Minibinder variants against an archease domain protein

The starting design is a 93-residue helical minibinder set against an archease domain-containing protein from Actinomycetes. All structures and binding effects described here are computed predictions, and none has been measured.

Target sequence: MLGDTGDDRQARERGESGHRAVPHTADIRIEAWASSRERCLAEAVLAMVECFADVSGVRPTAVDRVRLAEGCDEDLLAMLLDEVIFRLEVHGQVPVDVEADEDDGGLDVRLAVAGLAEVEITGAAPKAVAWHELRIGPDAYGWSCAVTVDA

Starting design: SEKEKEDLRILIKLVEKLQEIIEKYGGLPADELVRMVKKQVDEAVAAIENPEFKRYAKYIFLHTKKFLENGNLAYVKWFLKTQLRQVKKALAQ

The predicted pose of the binder on its target:
């Protein structure tokens, strides 16, 4: 169960959110957890960004709204991460903060973004979500997800 | 497995057909493009055996439909190119 190792287990019992990246051959496996689906999805975005960039202390230049209304929770996760990858590749935008709320079963996401030139690059940028190795759902502590990204 | 490899080949053909639709007919109204894309996706879903790959084909449709309806052909082209690369990589393994 994600978030069920020693220190992680105790934090999850207190309702704390978290994420990490796990080495997985040439790809990166992201794991994230939170008390709600929306917070779990936000943690997944932050985990993916942190694989390639340090955004601590970076001031956003805009807040962009992304609405995702169709699909199961796995589709919502994949579409959200694809949106971030697209924005990075095409517009040079990096989320430095993320808020997400439920919107009629889907998501209303606000991405606080900065330009790629404003962040410190610390790793290889993601190129794609590996859809077939993707999971999100409720667990004993709230919600958790796992996804592999091709870097 | 050999059955999984055949399903991956069906997915490759699907994505290539969708790329062709966008290339040849990208100027058509969004609802016509969505119908053409849906037809190809439905045929692929019917031919695929593995449930996970069926779900993946439906995901391709959902994502393509969203951005066609928003008029974002640049995103659709990027998305399909990315998916083709991923499916070819999976088949090669």
């Amino acid at each position: 169960m994600l978030g069920d190792t020693g220190d992680d287990r105790q934090a999850r019992e207190r309702g704390e959110s978290g994420h990490r990246a796990v080495p997985h051959t040439a790809d990166i496996r992201i794991e994230a957890w939170a008390s709600s689906r929306e917070r779990c999805l936000a943690e997944a975005v932050l985990a993916m960004v942190e694989c390639f960039a340090d955004v601590s202390g970076v001031r956003p230049t805009a807040v962009d709204r992304v609405r995702l209304a169709e699909g199961c929770d796995e589709d919502l996760l994949a579409m959200l991460l694809d949106e971030v990858i697209f924005r990075l590749e095409v517009h040079g935008q990096v989320p430095v903060d993320v808020e997400a709320d439920e919107d009629d079963g889907g998501l209303d996401v606000r991405l606080a973004v900065a330009g790629l030139a404003e962040v410190e690059i610390t790793g290889a940028a993601p190129k794609a979500v590996a859809w077939h190795e993707l999971r999100i759902g409720p667990d004993a502590y709230g919600w958790s997800c796992a996804v592999t990204v091709d870097a | 497995s050999e059955k999984e490899k055949e399903d991956l080949r069906i997915l490759i053909k699907l994505v290539e057909k969708l790329q062709e639709i966008i290339e040849k007919y990208g100027g058509l109204p969004a609802d016509e493009l969505v119908r053409m894309v849906k037809k190809q996706v439905d045929e692929a879903v019917a031919a695929i055996e593995n449930p996970e790959f069926k779900r993946y084909a439906k995901y391709i449709f959902l994502h393509t439909k969203k951005f066609l309806e928003n008029g974002n052909l640049a995103y659709v082209k990027w998305f399909l190119k990315t998916q083709l690369r991923q499916v070819k990589k999976a088949l090669a393994q």

The binder sits on the target through its third and fourth helices. On helix 3, Tyr59 lies against target Asp75 and Ala78 and hydrogen bonds to Asp82, all on an acidic helical stretch, while binder His63 meets target Met79 and Asp82. Binder Tyr56 rests on the target's loop residue Trp131, and binder Leu62 and Lys65 reach another loop at Glu70. On helix 4, Tyr75 and Trp78 cover target Phe86, while Thr82, Gln86 and Lys89 face the target strands around Ala128 and Asp150. Each step is compared with the baseline, the best design up to that point.

Step 1 is Tyr59Ile, and the modelled interface deteriorates. The variant cannot be placed reliably on the target. Isoleucine has neither the ring that lies against target Asp75 and Ala78 nor the hydroxyl that bonds to Asp82, so it probably removes an anchor. Tyr59 stays.

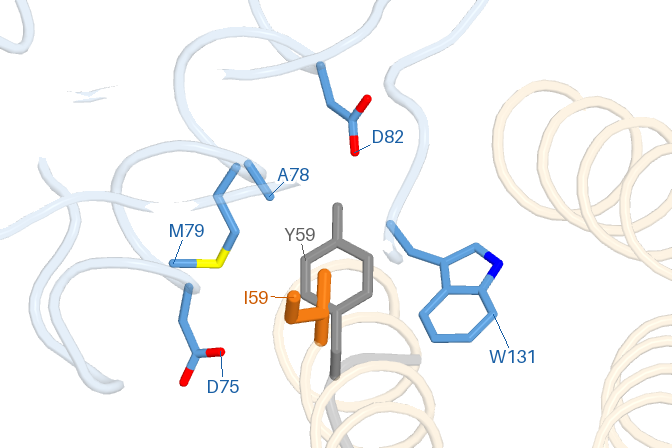
Tyr59Ile, with the old side chain in gray, the new one in orange, and target Asp75, Ala78, Met79, Asp82 and Trp131 in blue. Throughout, dashed lines are the polar contacts of just the one model drawn; the text goes by what most predictions agree on, which may be fewer bonds.

Step 2, Glu52Tyr, leaves the modelled interface about the same. The glutamate on helix 3 only grazes target Trp131, whereas the tyrosine settles against it. Elsewhere, binder His63 loses contact with target Asp82. The gain and loss may offset each other, and the edit is not kept.

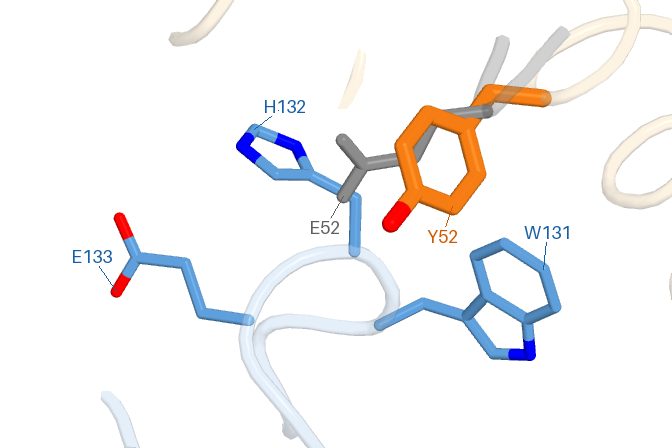
Glu52Tyr beside target Trp131, His132 and Glu133.

With Trp78Gln in step 3, the modelled interface deteriorates. In the baseline, this helix 4 tryptophan covers target Ile85 and Phe86 and hydrogen bonds to Glu89. The variant has no dependable binding arrangement. Glutamine can also donate a hydrogen bond, but it likely lacks the reach and broad nonpolar face that this patch needs. Trp78 stays.

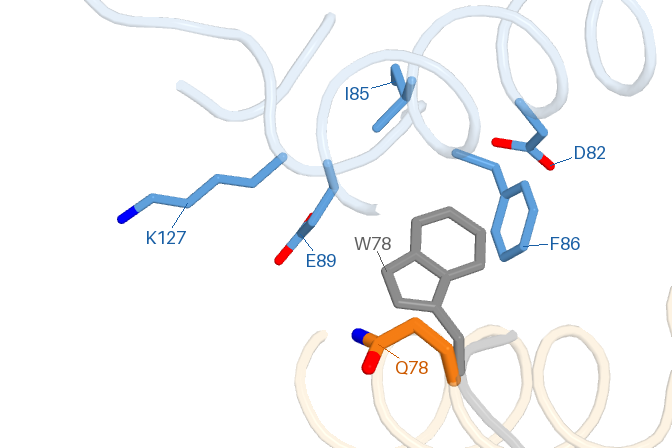
Trp78Gln laid onto the baseline pose, with target Asp82, Ile85, Phe86, Glu89 and Lys127.

Step 4 combines Leu62Val/Tyr75Gln, and the modelled interface is essentially unchanged. The shorter valine no longer holds contact with target Glu70. Gln75 keeps the tyrosine's contact with target Phe86 and adds a hydrogen bond to Glu83. Binder Lys65 loses its salt bridge to target Glu70, and binder His63 parts from target Asp82. The new bond may compensate, but the edits are not separated, and neither is kept.

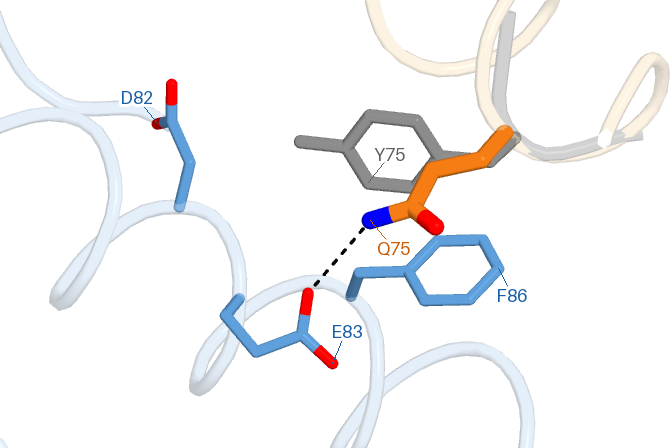
Tyr75Gln with target Asp82, Glu83 and Phe86.

The modelled interface holds level with Tyr56Met in step 5. Methionine rests on target Trp131 as the tyrosine does, which suggests that a flexible nonpolar chain can stand in for the ring at this helix 3 position. The baseline keeps Tyr56.

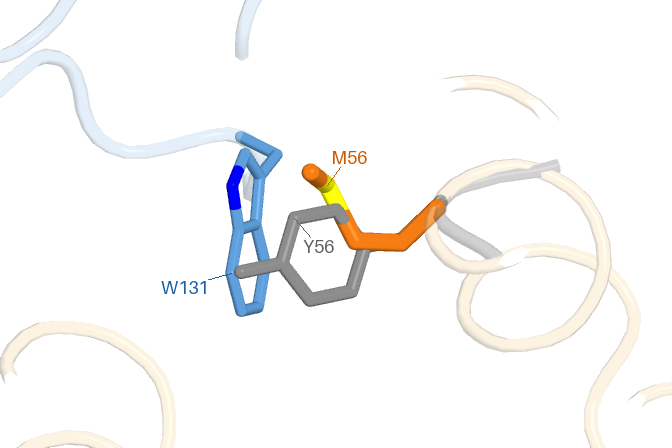
Tyr56Met next to target Trp131.

Step 6, Arg55Lys/Tyr56Leu, makes no appreciable difference to the modelled interface. Arg55 only brushes target Cys72, Glu74 and Asp75, and the lysine makes a similarly faint contact with Trp131. Leu56 maintains the packing against that tryptophan, again suggesting that hydrophobic surface is enough there. Both edits are set aside.

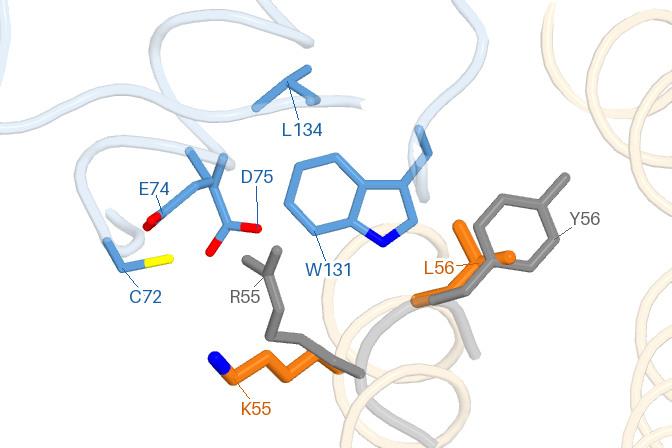
Arg55Lys/Tyr56Leu with target Cys72, Glu74, Asp75, Trp131 and Leu134.

In step 7, Phe67Arg, the modelled interface improves. The phenylalanine on helix 3 hardly reaches target Glu83, while the arginine forms a salt bridge with it. A long, positively charged side chain suits this acidic helix, and the new pairing is the likely source of the gain. Phe67Arg is carried forward into the baseline.

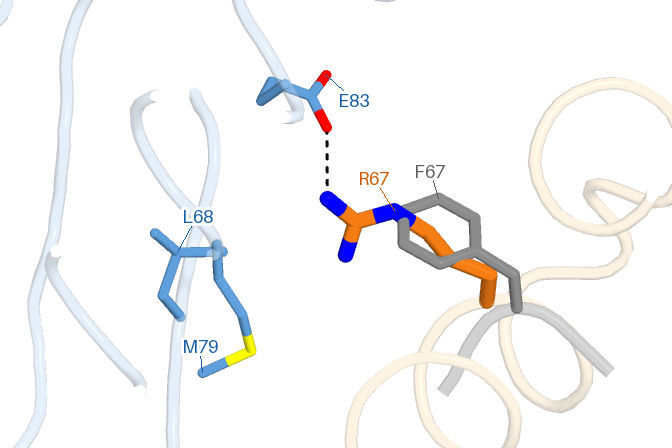
Phe67Arg with target Leu68, Met79 and Glu83.

Step 8 is Glu16Lys, and the modelled interface stays much as it is. The position is on binder helix 1, and neither side chain makes lasting contact with the target. The charge reversal is presumably too remote to matter, and it is not kept.

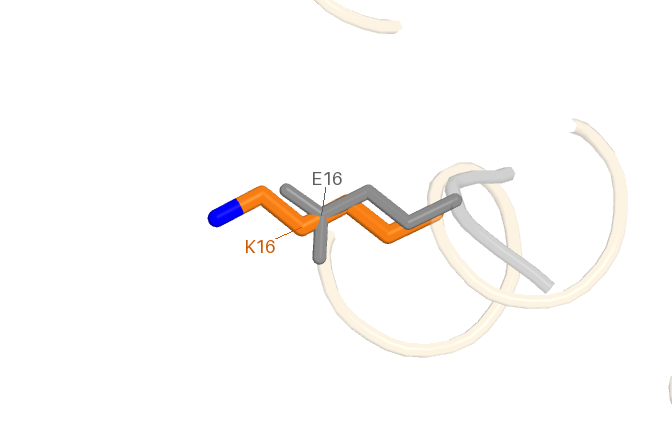
Glu16Lys, with no target residue near enough to be drawn.

Arg55Lys/Leu62Ile, in step 9, leaves the modelled interface comparable to the baseline. The lysine gives up the arginine's glancing contacts with target Glu74 and Asp75. The isoleucine loses the leucine's packing against target Glu70 and only skims Asp75. These helix 3 contacts appear to contribute little, and the baseline stands.

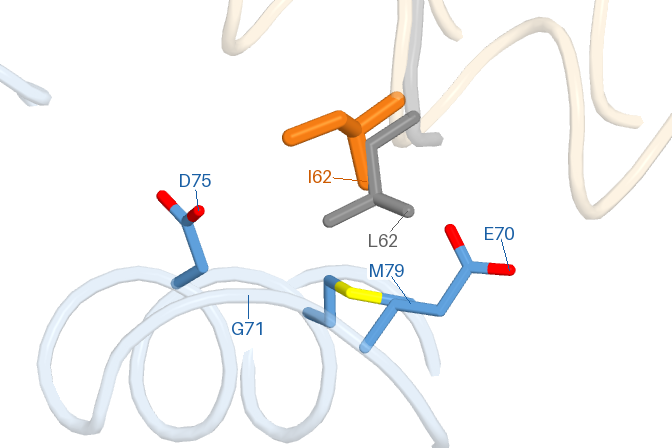
Leu62Ile with target Glu70, Gly71, Asp75 and Met79.

Step 10 brings Tyr75His, with no real change in the modelled interface. Histidine retains the contact with target Phe86 and also leans on Glu83. Tyrosine, glutamine and histidine all reach Phe86 from this helix 4 position, so it seems tolerant of different side chains. Tyr75 remains.

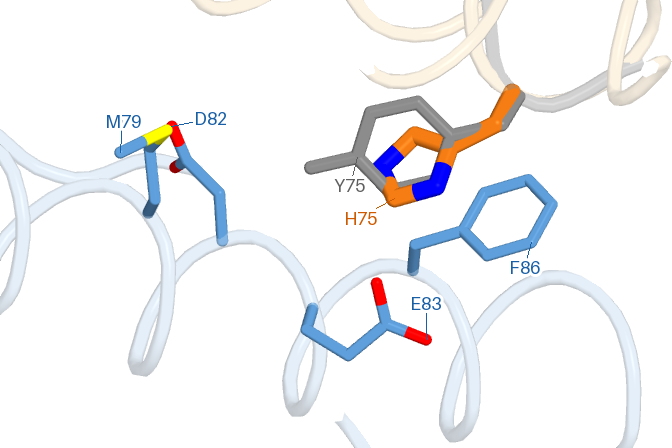
Tyr75His with target Met79, Asp82, Glu83 and Phe86.

After Lys65Phe in step 11, the modelled interface is about the same. The salt bridge to target Glu70 disappears, and the phenylalanine finds no steady partner. Binder Gln86 also loses the hydrogen bond that it makes to the backbone of target Val129 in the current baseline. Salt bridges open to water often contribute little, which may apply at this loop. The edit is dropped.

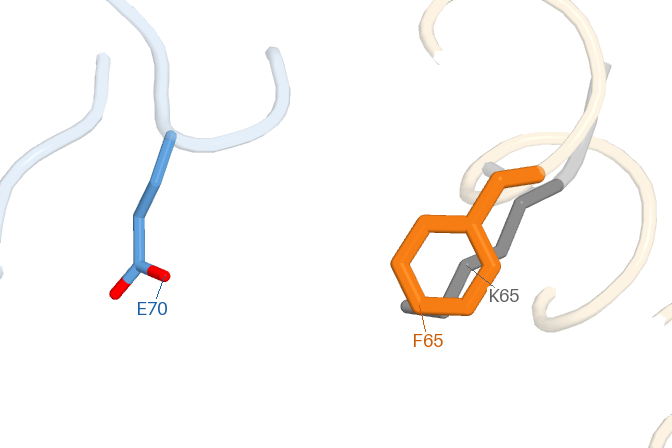
Lys65Phe near target Glu70.

Step 12 is Gln86Glu, and the modelled interface neither improves nor deteriorates appreciably. The glutamate on helix 4 still lies against target Ala128, but it cannot donate the hydrogen bond to the Val129 backbone and places a negative charge near Asp150. The contacts do not explain why this costs so little. Gln86 stays.

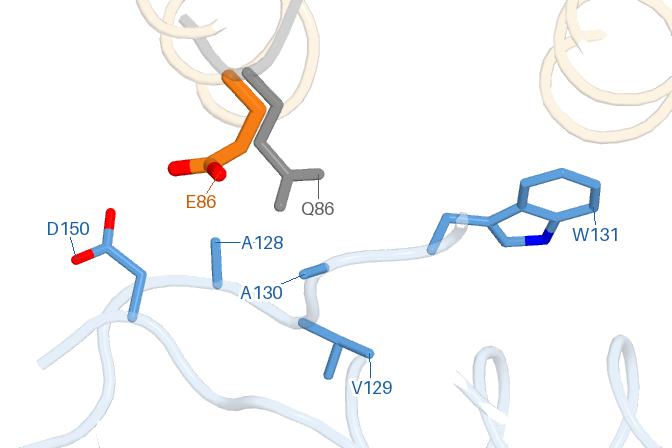
Gln86Glu with target Ala128, Val129, Ala130, Trp131 and Asp150.

With Glu52Arg/Trp78Tyr in step 13, the modelled interface deteriorates. Baseline Glu52 only grazes target Trp131 and His132, whereas Trp78 spans target Asp82, Ile85 and Phe86 and bonds to Glu89. No reliable placement emerges for the variant. Step 3 makes the loss of tryptophan a plausible cause, but a contribution from Arg52 cannot be excluded. Neither edit is kept.

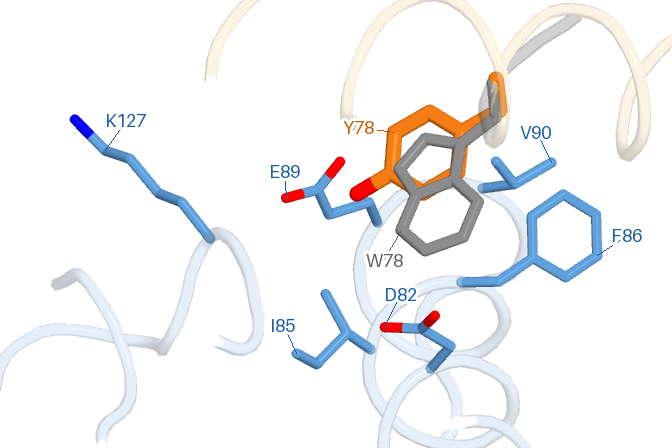
Trp78Tyr laid onto the baseline pose, with target Asp82, Ile85, Phe86, Glu89, Val90 and Lys127.

Step 14, Ala57Val, has little effect on the modelled interface. Although the position is on helix 3, neither residue makes sustained contact with the target. The extra bulk appears to be tolerated without benefit, and the baseline keeps alanine.

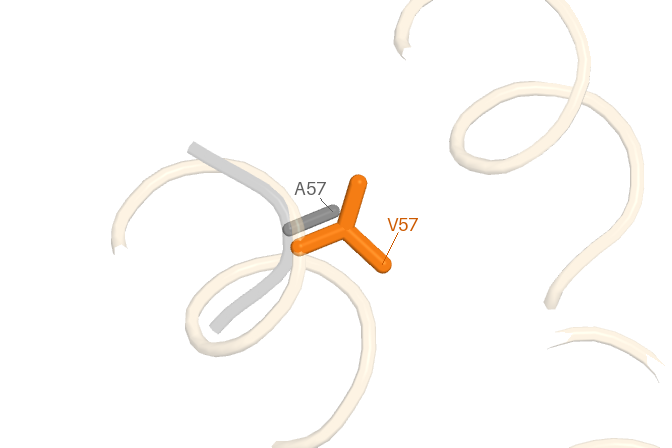
Ala57Val, with no target residue close enough to be shown.

Step 15 is Phe79Leu, and the modelled interface deteriorates. Both side chains make only marginal contact with target Asp82, and binder Gln86 even gains a hydrogen bond to target Asp150, so the contacts do not account for the result. The ring on helix 4 might instead support the binder's own packing. Phe79 stays.

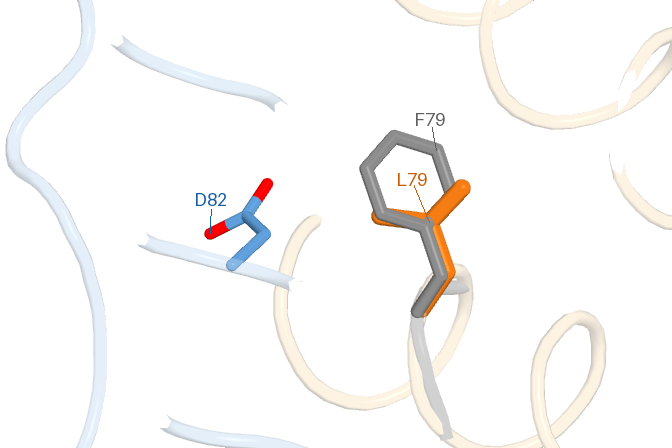
Phe79Leu near target Asp82.

In step 16, Tyr56Trp/Thr82Phe, the modelled interface deteriorates. Trp56 extends its contact from target Trp131 to His132, and binder Phe82 spreads from target Ala128 to Val129 and Asp150. The binder shifts as well: its Trp78 leaves target Asp82 and gains Lys127 and Ala128, and its Arg85 forms a salt bridge with target Asp150. On helix 3, His63 loses target Met79 and Lys65 loses target Glu70. The added bulk may lever the binder away from the acidic helix, though neither edit can be singled out. Both are dropped.

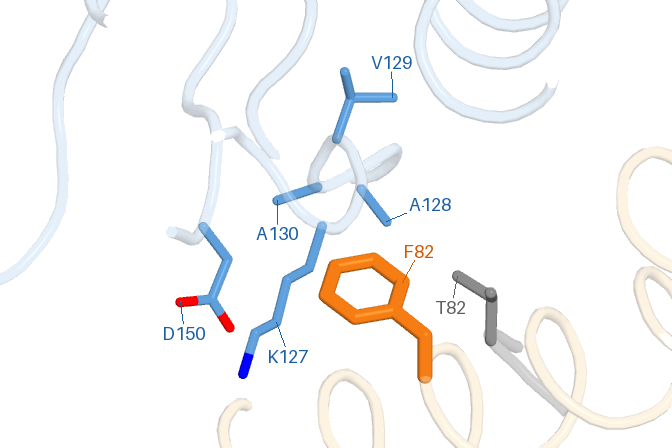
Thr82Phe with target Lys127, Ala128, Val129, Ala130 and Asp150.

Step 17 pairs Lys66Gln/Asn70Gln, and the modelled interface improves greatly. Baseline Lys66 lies against target Leu68 and bonds to the backbone of target Arg67, while Asn70 has no stable partner. Now the longer Gln70 takes over the bond to that backbone. Gln66 hydrogen bonds to the backbone of target Ala69 and Glu70 and rests against Glu70 and Met79.

Elsewhere, binder Tyr75 gains contact with target Glu83, binder Gln86 loses its bond to target Val129, and binder Glu69 comes near the like-charged target Glu70. Glutamine amides can both donate and accept hydrogen bonds, which probably suits the exposed backbone where this target strand runs into a loop. The gain belongs to the pair, and both edits enter the baseline.

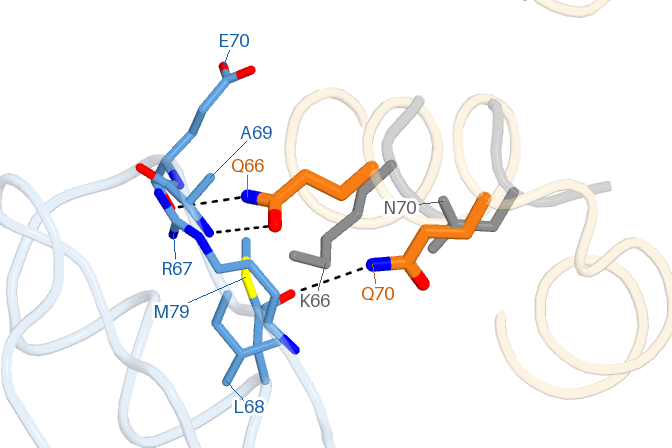
Lys66Gln/Asn70Gln with target Arg67, Leu68, Ala69, Glu70 and Met79.

With His63Asp in step 18, the modelled interface improves by a wide margin. Histidine contacts target Met79 and Asp82. Aspartate keeps the Met79 contact but brings a negative charge close to Asp82, which would normally be unfavorable, so its own contacts do not explain the gain. Around it, binder Tyr59 and Arg67 gain hydrogen bonds to the backbone of target Met79, and binder Ala74 meets target Phe86, while binder Tyr75 loses target Glu83. The smaller side chain may let helix 3 seat more closely. The edit is kept.

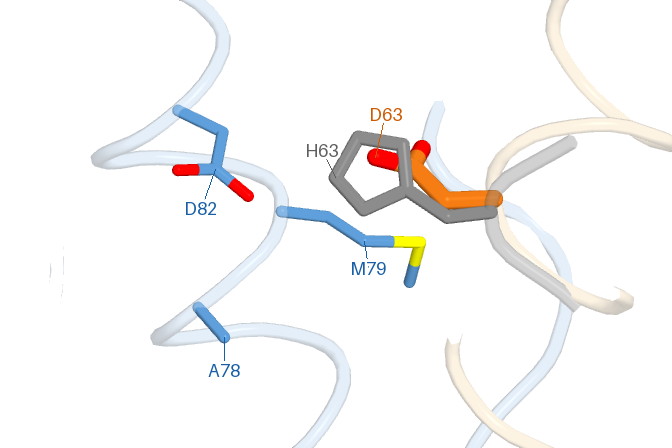
His63Asp with target Ala78, Met79 and Asp82.

The best design overall carries His63Asp/Lys66Gln/Phe67Arg/Asn70Gln, all on helix 3. Its modelled interface is greatly improved over the start and is predicted with confidence.

Final design: SEKEKEDLRILIKLVEKLQEIIEKYGGLPADELVRMVKKQVDEAVAAIENPEFKRYAKYIFLDTKQRLEQGNLAYVKWFLKTQLRQVKKALAQ

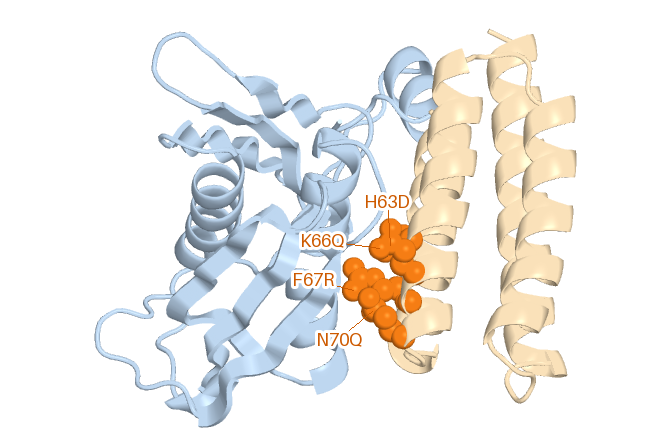
The whole final complex, with the target in pale blue, the binder in pale orange and the side chains that differ from the start as orange spheres.

The predictions favor a binder anchored on the target's acidic helical stretch by large aromatic side chains that also hydrogen bond. Binder Tyr59 lies across target Asp75, Ala78, Met79 and Trp131 and bonds to Asp82, while binder Trp78 covers target Ile85, Phe86 and Val90 and bonds to Glu89. Around these anchors, they favor arginine at binder position 67 to pair with target Glu83, and glutamines at 66 and 70 together to engage the target backbone from Arg67 to Glu70. At binder position 63 they prefer aspartate to histidine, perhaps for its size, and at 79 phenylalanine to leucine, despite its minimal target contact.

Binder position 56 accepts tyrosine, methionine or leucine against target Trp131, and positions 55, 62, 65, 75 and 86 tolerate the substitutions tried. The predictions argue against shrinking the aromatic anchors and against enlarging positions 56 and 82 together, where added local contact comes with a shifted pose and weaker predicted binding.